# Editing a minibinder against a Pseudomonas IS66 family transposase

The target is an IS66 family transposase protein from Pseudomonas, possibly a single domain of it.

Target sequence: MAHARRKFVDAQKVQPKGKTGRADIAPTKINKLYGIERELKGVSDEQRFMDRQEKSLPILAQLKSWLEKTQSQVTPQSVLGKAVNYLASNWSRLERYVEATA

Starting minibinder sequence: SPRENVRRAERTVSRALSRQQRALRAGESPEAIFEANLPLLRAVINLVEPLRPLRESEAREASQ

Predicted structure:
Amino acid sequence: MAHARRKFVDAQKVQPKGKTGRADIAPTKINKLYGIERELKGVSDEQRFMDRQEKSLPILAQLKSWLEKTQSQVTPQSVLGKAVNYLASNWSRLERYVEATA
Amino acid sequence: SPRENVRRAERTVSRALSRQQRALRAGESPEAIFEANLPLLRAVINLVEPLRPLRESEAREASQ
Repeated sequence: MAHARRKFVDAQKVQPKGKTGRADIAPTKINKLYGIERELKGVSDEQRFMDRQEKSLPILAQLKSWLEKTQSQVTPQSVLGKAVNYLASNWSRLERYVEATA
Repeated sequence: SPRENVRRAERTVSRALSRQQRALRAGESPEAIFEANLPLLRAVINLVEPLRPLRESEAREASQ
């Protein structure tokens, strides 16, 4: 099924189909982001910028893809829909930390 | 119970959303915004993922 290849090309590393019962899902990706930040404690600003680009940004792209899929599947007026829309609308702000220059 | 778990998760999402909207209005640094957003994203995921198999089944049938 060539269904959402465009999204997956943009997100890279996201599975080619929707949620399919994989155990390694969005919560695991959040834990990876926290782990990367722990490894970057005490490194130079240049190293932090480079590592965030190489390691964190692909994970953030996968989470964005997950969020966009979820956004199409939720009722906008629900608590879940409001939170998903808020996150999607502010995703670029959430990502700005990878571009931060101390 | 499953219904109680869903209601608890919804309350967690609502509180995290309110906290986030206040943080954005306060003009926090990019790192602070990131740190404040992850609890909200985690709460959203914890609410969605138990329901996703059912929603995907419904979407598949609706698209036939």

All structures here are computed, and the effect of each edit is inferred from those predictions rather than measured.

## The second helix, around target Tyr34

The first mutant changes binder isoleucine 33 to threonine, glutamate 35 to phenylalanine and serine 57 to glutamate, and it is a better predicted binder than the starting design. All three edits lie on the second helix. Binder Glu35 has no lasting contact with the target, whereas Phe35 lies against target Tyr34, Glu37 and Tyr97. Thr33 only grazes the target, as Ile33 does, and position 57 stays out of contact. Nearby, binder Phe34 gains target Leu60, Trp91 and Leu94, while binder Pro30 leaves target Arg96 and binder Arg55 loses its hydrogen bond to the backbone of target Gln73. The benefit may come from added packing or from removing a negative charge near target Glu37, but no edit is isolated here. All three are carried forward in the current lead.

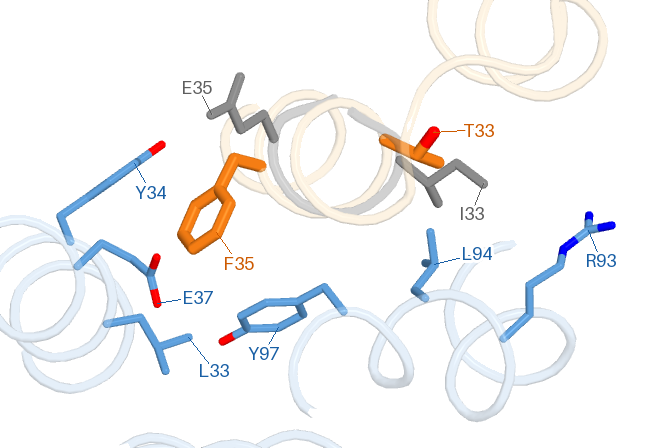
Binder glutamate 35 to phenylalanine and isoleucine 33 to threonine near target Tyr34, Glu37, Leu94 and Tyr97, with old side chains in gray, new ones in orange and target residues in blue. Dashes in these pictures mark polar contacts in a single prediction; the text follows the consensus of the predictions, so the two can differ.

Changing binder leucine 38 to phenylalanine is predicted to be deleterious. Leu38 rests on target Ile30 and Tyr34, and the ring keeps only Tyr34. Binder Asn37 also trades its hydrogen bond and packing with target Tyr86 for contact with target Leu87, and binder Pro30 comes off target Tyr97. A broad, rigid ring probably fits this spot less well than a branched aliphatic chain and shifts the surrounding helix. The current lead keeps Leu38.

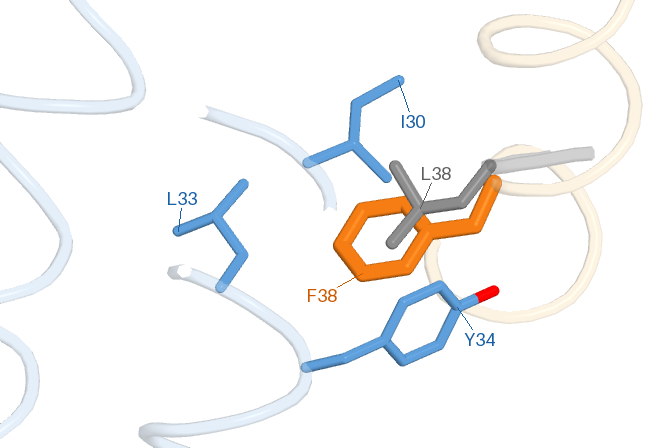
Binder leucine 38 to phenylalanine, with target Ile30, Leu33 and Tyr34.

## Both helices, around target Val79 and Leu80

With binder proline 53 changed to alanine, the mutant is a far better predicted binder. Neither residue holds a contact with the target, so the effect appears indirect. Proline lacks the backbone amide hydrogen needed for helical hydrogen bonding, while alanine strongly favors a helix. A more regular second helix may explain why binder Ile45 now reaches target Ile25 and binder Leu51 reaches target Leu80. In exchange, binder Asn37 lets go of target Tyr86, and binder Val48 of target Thr70. Ala53 joins the current lead.

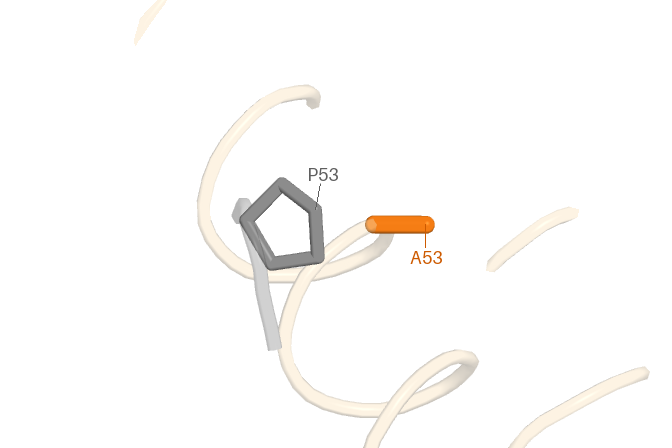
Binder proline 53 to alanine, with the old binder overlaid on the new pose and no target residue near enough to draw.

The next mutant pairs binder arginine 42 to glycine with leucine 47 to serine, and is a far poorer predicted binder. Arg42 lies along target Ile30 and hydrogen bonds to target Asn31, whereas glycine only brushes Ile30. Ser47 still meets target Leu80, though with much less nonpolar surface than leucine, and binder Ile45 loses target Ile25. Both edits strip material from the interface, and glycine may also loosen the helix, so either could be responsible. Neither is kept.

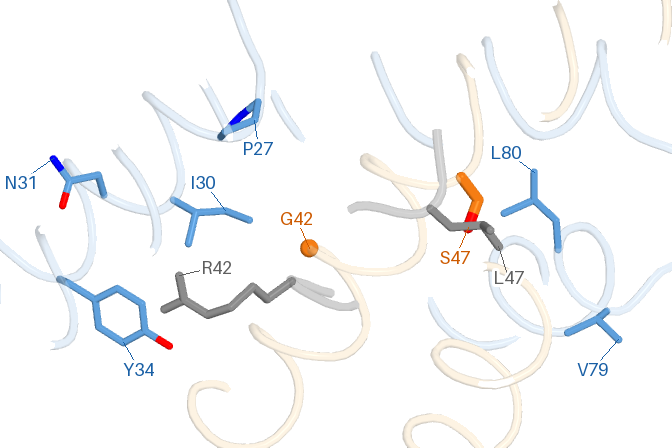
Binder arginine 42 to glycine and leucine 47 to serine, with target Ile30, Asn31, Val79 and Leu80.

On the binder's first helix, glutamate 10 to histidine is predicted to be strongly deleterious. Both side chains touch target Val79. Farther away, binder Phe34 loses target Trp91, and binder Glu31 comes close to the like-charged target Glu37. The local contacts do not explain so large an effect. One possibility is that glutamate helps to stabilize this arginine-rich helix. Glu10 stays.

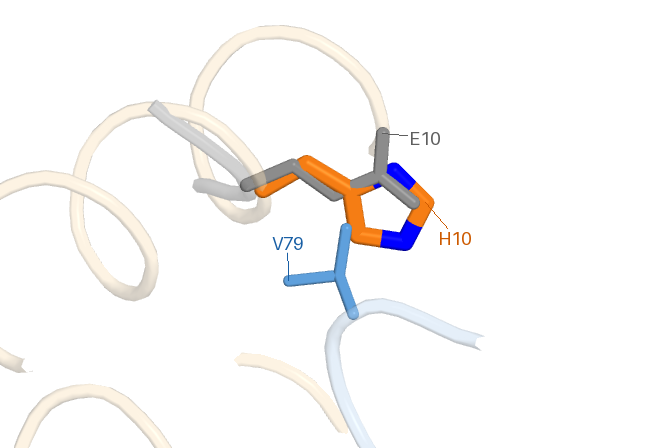
Binder glutamate 10 to histidine beside target Val79.

## The nonpolar surface around target Ile30 and Trp91

Binder phenylalanine 35 to tyrosine, together with leucine 41 to phenylalanine, gives a poorer predicted binder. In the current lead, Phe35 covers target Leu33, Tyr34, Glu37 and Tyr97, and Tyr35 holds none of them. Binder Leu41 sits among target Ile30, Leu63, Leu87 and Trp91. Phe41 keeps these and adds target Trp66 and Leu67, so a residue can reach more neighbors while the design as a whole declines. The ring may crowd the pocket, although its effect cannot be separated from that of Tyr35. Both edits are dropped.

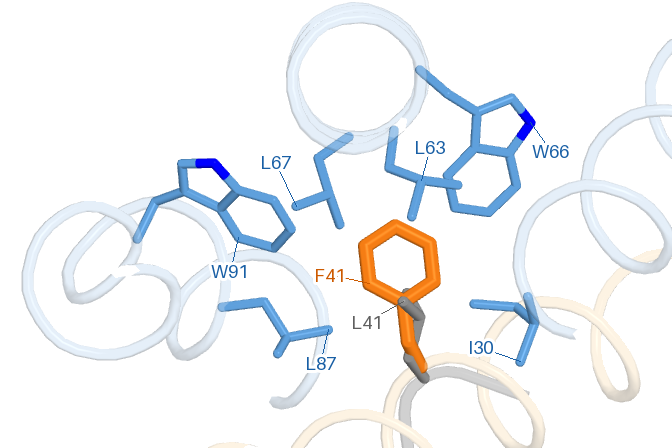
Binder leucine 41 to phenylalanine among target Ile30, Leu63, Trp66, Leu67, Leu87 and Trp91.

Changing binder phenylalanine 34 to alanine and leucine 38 to alanine yields a far poorer predicted binder. Phe34 fills a site formed by target Leu33, Leu60, Trp91, Leu94 and Tyr97, of which Ala34 reaches only Tyr97. Ala38 retains target Tyr34 but loses target Ile30, and binder Ile45 slips off target Ile25. The methyl groups probably leave this hydrophobic surface poorly filled, though the share of each edit is unknown. The current lead is unchanged.

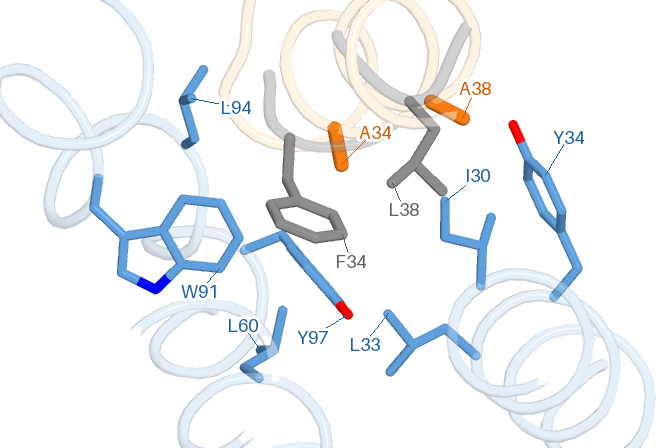
Binder phenylalanine 34 to alanine and leucine 38 to alanine, with target Ile30, Tyr34, Leu60, Trp91 and Tyr97.

Binder leucine 38 to asparagine and asparagine 46 to tryptophan are together predicted to be strongly deleterious. Asn38 stays against target Tyr34 and forms a hydrogen bond with it, but gives up target Ile30. Binder Asn46 only skims target Pro27, and Trp46 finds no stable partner. Binder Ile45 again loses target Ile25. Burying an amide costs it interactions with water, and the new hydrogen bond may not repay that cost or the lost packing. The tryptophan may contribute too, and neither edit is retained.

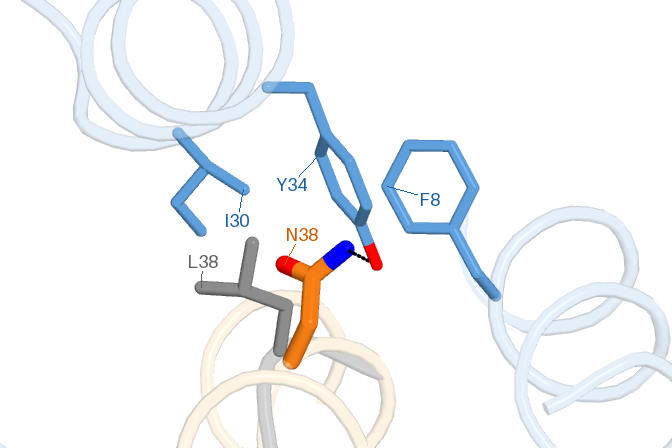
Binder leucine 38 to asparagine near target Phe8, Ile30 and Tyr34, with the old binder overlaid on the new pose.

## Binder position 47 and target Leu80

The mutant with binder leucine 47 changed to isoleucine is a poorer predicted binder. Either isomer touches target Leu80, but with Ile47, binder Leu51 one turn along no longer does. New contacts appear, including a salt bridge from binder Glu49 to target Arg22, yet they do not compensate. Isoleucine branches closer to the backbone, which may disturb the way the neighboring side chains meet Leu80. Leu47 remains.

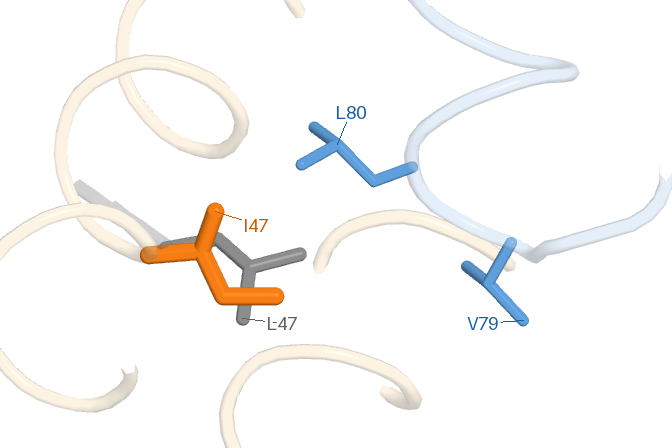
Binder leucine 47 to isoleucine, with target Val79 and Leu80.

At the same position, leucine 47 to lysine is predicted to be strongly deleterious. Lys47 loses target Leu80 and settles on nothing else, although binder Asn37 regains its hydrogen bond to target Tyr86. The charged chain presumably prefers water to this nonpolar patch. Read alongside the isoleucine result, this suggests that both hydrophobicity and shape matter here. The edit is discarded.

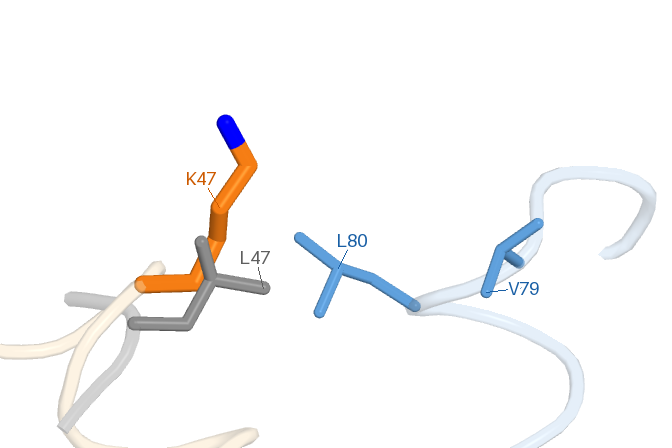
Binder leucine 47 to lysine, with target Val79 and Leu80.

Combining binder phenylalanine 35 to valine, leucine 47 to phenylalanine and alanine 62 to tryptophan gives a far poorer predicted binder. Val35 loses the contacts of Phe35, and adjacent binder Phe34 parts from target Trp91 and Leu94. Phe47 still meets target Leu80, but binder Leu51 loses it, as with Ile47. Position 62 is out of contact before and after. Packing thus suffers in separate patches, and the loss cannot be assigned to one edit. None is carried forward.

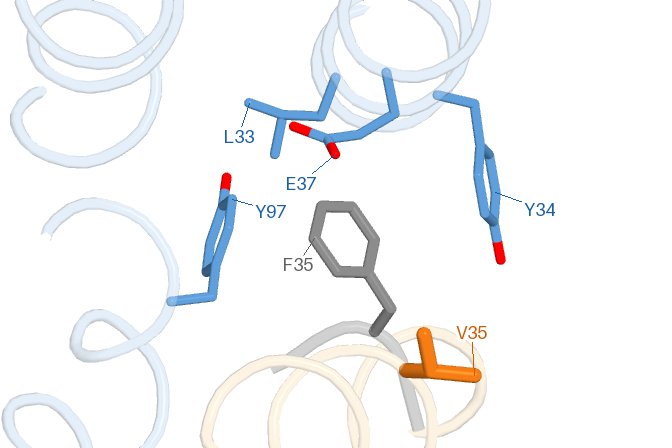
Binder phenylalanine 35 to valine, with target Leu33, Tyr34, Glu37 and Tyr97.

## The rim near target Asn31, Glu37 and Tyr86

A mutant carrying binder serine 14 to methionine, asparagine 37 to lysine and arginine 42 to leucine is a far poorer predicted binder. Met14 rests on target Val79, which serine hardly reaches. Lys37 keeps target Leu94 and adds target Tyr86. Leu42 keeps target Ile30 and adds target Pro27, but cannot hydrogen bond to target Asn31. Each new side chain gains packing, so the cost may lie in the missing hydrogen bond, a charge placed beside nonpolar residues, or crowding at position 14. The current lead stands.

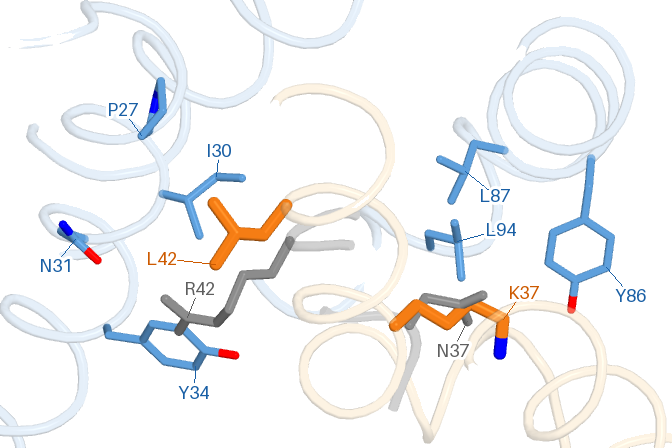
Binder asparagine 37 to lysine and arginine 42 to leucine, with target Pro27, Ile30, Asn31, Tyr86 and Leu94.

Binder phenylalanine 35 to lysine is predicted to be roughly neutral. Lys35 holds none of the ring's contacts with target Leu33, Tyr34, Glu37 and Tyr97. Its neighbors partly take over, with binder Leu38 reaching target Leu33 and binder Phe34 reaching target Glu37 while leaving target Leu60 and Trp91. The ring at position 35 therefore appears replaceable. A positive charge in the vicinity of Glu37 may offset the lost packing, even without a salt bridge. With no gain, the current lead keeps Phe35.

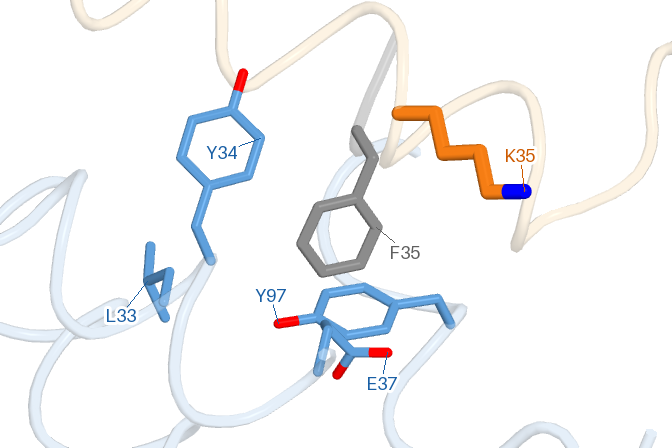
Binder phenylalanine 35 to lysine, with target Leu33, Tyr34, Glu37 and Tyr97.

Changing binder glutamine 21 to phenylalanine and arginine 42 to tryptophan produces a poorer predicted binder. Position 21, on the first helix, touches target Tyr86 either way. Trp42 lies over target Pro27 and Ile30 but lacks arginine's hydrogen bond to target Asn31. Binder Leu38 also loses target Ile30, and binder Ile45 loses target Ile25. The bulky indole may displace these neighbors, though an effect of Phe21 is not excluded. Both edits are set aside.

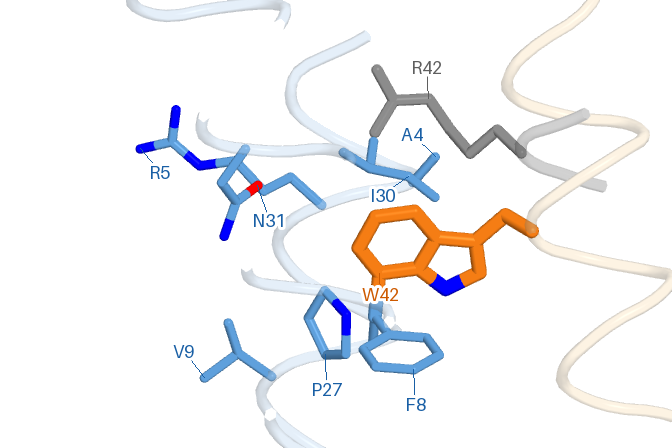
Binder arginine 42 to tryptophan, with target residues including Phe8, Pro27, Ile30 and Asn31.

Binder glutamate 31 to arginine and glutamate 49 to methionine are together predicted to be beneficial. Glu31 pairs with target Arg52 in the starting design but has no lasting partner in the current lead. Arg31 forms a salt bridge with target Glu37, despite lying near the like charge of target Arg52. Neither Glu49 nor Met49 holds a target contact. The salt bridge is the most visible explanation, but the edits are not tested separately. Both enter the current lead.

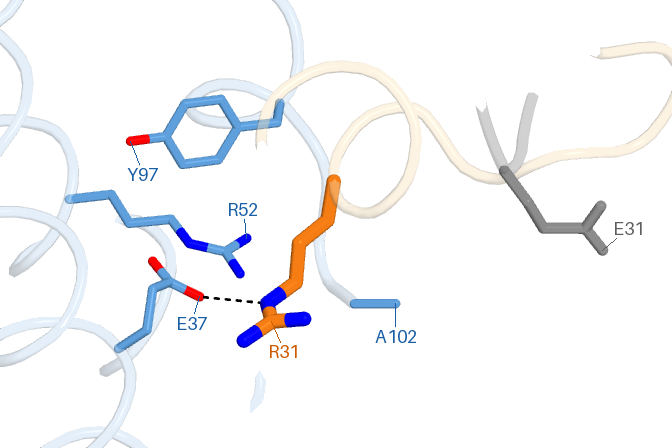
Binder glutamate 31 to arginine near target Glu37, Arg52 and Tyr97, with the old binder overlaid on the new pose.

## Along the binding face of both helices

The combination of binder proline 30 to phenylalanine, arginine 42 to glutamine and isoleucine 45 to serine is predicted to be deleterious. Phe30 keeps target Tyr97 and adds target Arg96. Gln42 loses the hydrogen bond to target Asn31 and makes only glancing contact with target Pro27 and Ile30. Ser45 remains against target Pro27 and Trp66 but falls short of target Ile25. The losses at 42 and 45 plausibly outweigh any gain at 30. None of these edits is kept.

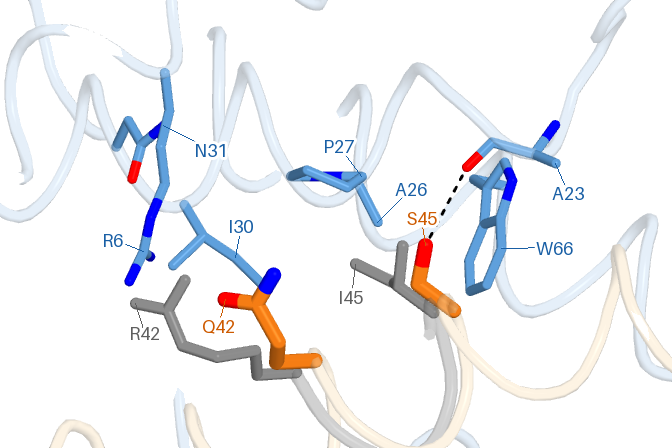
Binder isoleucine 45 to serine and arginine 42 to glutamine, with target Pro27, Ile30, Asn31 and Trp66.

Binder serine 14 to lysine makes a poorer predicted binder. Lys14 leans on target Val79, which serine only grazes, but binder Leu17 loses target Ala83 and binder Phe35 loses target Leu33. A long side chain here may nudge the first helix out of place, which would also fit the earlier mutant containing Met14. Ser14 is retained.

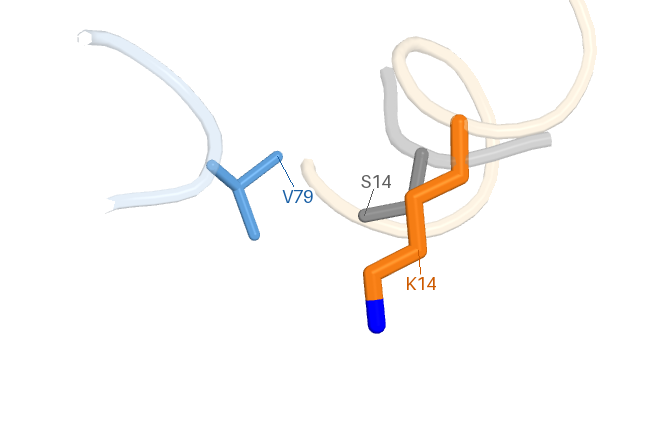
Binder serine 14 to lysine beside target Val79.

In the middle of the binder's second helix, leucine 41 to proline is predicted to be deleterious. Pro41 keeps target Ile30 and Leu87 but no longer reaches target Leu63 and Trp91. One turn back, binder Asn37 loses target Leu94, and binder Leu38 loses target Ile30 and Tyr34. Proline probably both underfills the pocket and distorts the helix, and contacts gained near the binder's connecting loop do not make up for it. Leu41 stays.

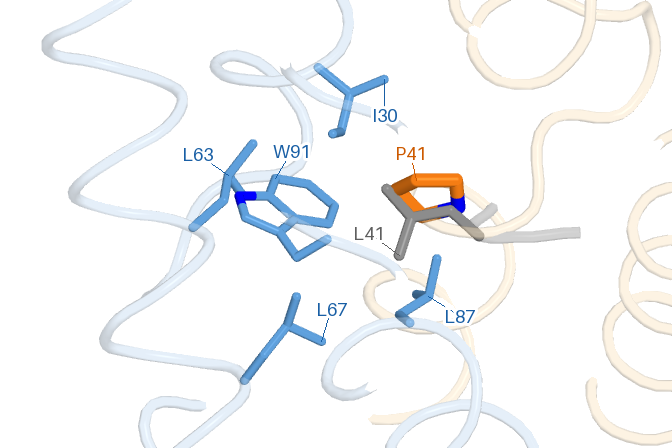
Binder leucine 41 to proline among target Ile30, Leu63, Leu67, Leu87 and Trp91.

Changing binder phenylalanine 34 to arginine, valine 44 to phenylalanine and glutamate 56 to asparagine gives a far poorer predicted binder. This mutant cannot be placed reliably on the target, so its contacts are unknown. In the current lead, Phe34 occupies the nonpolar site around target Leu60 and Trp91, Val44 touches target Trp66, and Glu56 is out of contact. A buried charge at 34 or excess bulk at 44 could plausibly disrupt the interface. The edits are not kept.

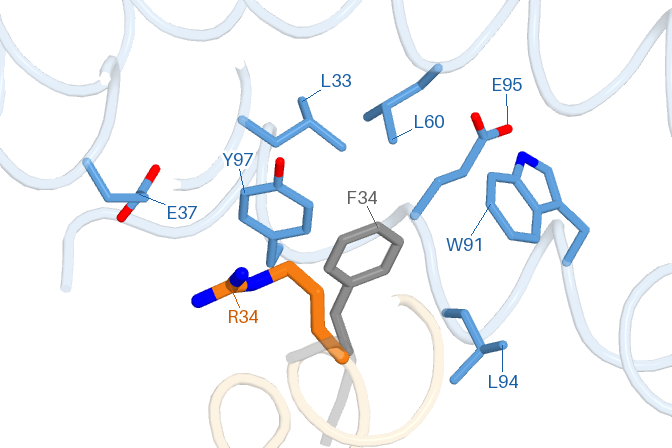
Binder phenylalanine 34 to arginine near target Leu33, Leu60, Trp91, Leu94 and Tyr97, with the mutant overlaid on the earlier design's pose.

## The whole interface

The best design overall carries isoleucine 33 to threonine, glutamate 35 to phenylalanine, serine 57 to glutamate, proline 53 to alanine, glutamate 31 to arginine and glutamate 49 to methionine. It is a far better predicted binder than the starting design, and its interface is modelled with confidence.

Final sequence: SPRENVRRAERTVSRALSRQQRALRAGESPRATFFANLPLLRAVINLVMPLRALREEEAREASQ

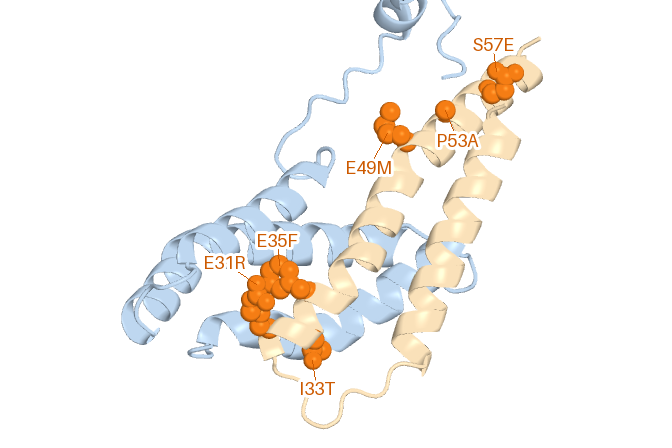
The whole final complex, with the target in pale blue, the binder in pale orange and side chains that differ from the start as orange spheres.

The predictions favor a regular second helix with a closely fitted hydrophobic face. Binder Phe34 fills the site around target Leu60, Trp91 and Tyr97, binder Leu38 spans target Ile30 and Tyr34, and binder Leu41 reaches target Leu63 and Leu87. Farther along, binder Val44, Ile45 and Val48 gather around target Trp66, while binder Leu47 and Leu51 share target Leu80. Single edits support leucine at 38, 41 and 47, whereas the evidence for Phe34, Val44 and Ile45 comes from combined edits. Alanine in place of proline at 53 brings a large predicted gain without touching the target.

At the rim, the predictions favor binder Glu10 and a small residue at 14 near target Val79, with binder Leu17, Gln20 and Gln21 lying against target Tyr86. Binder Arg42 offers both packing and a hydrogen bond to target Asn31, and every mutant replacing it fares worse, though always with other edits present. Near target Glu37, the favored designs have no acidic residue at binder position 35, where phenylalanine and lysine do about equally well, and the best also has arginine at 31.

The predictions disfavor proline within the binding stretch of the second helix, small, polar or charged residues in its hydrophobic sites, and aromatic rings in place of its well-fitted leucines. They generally favor side chains that preserve their neighbors' packing over those that gain a contact at its expense.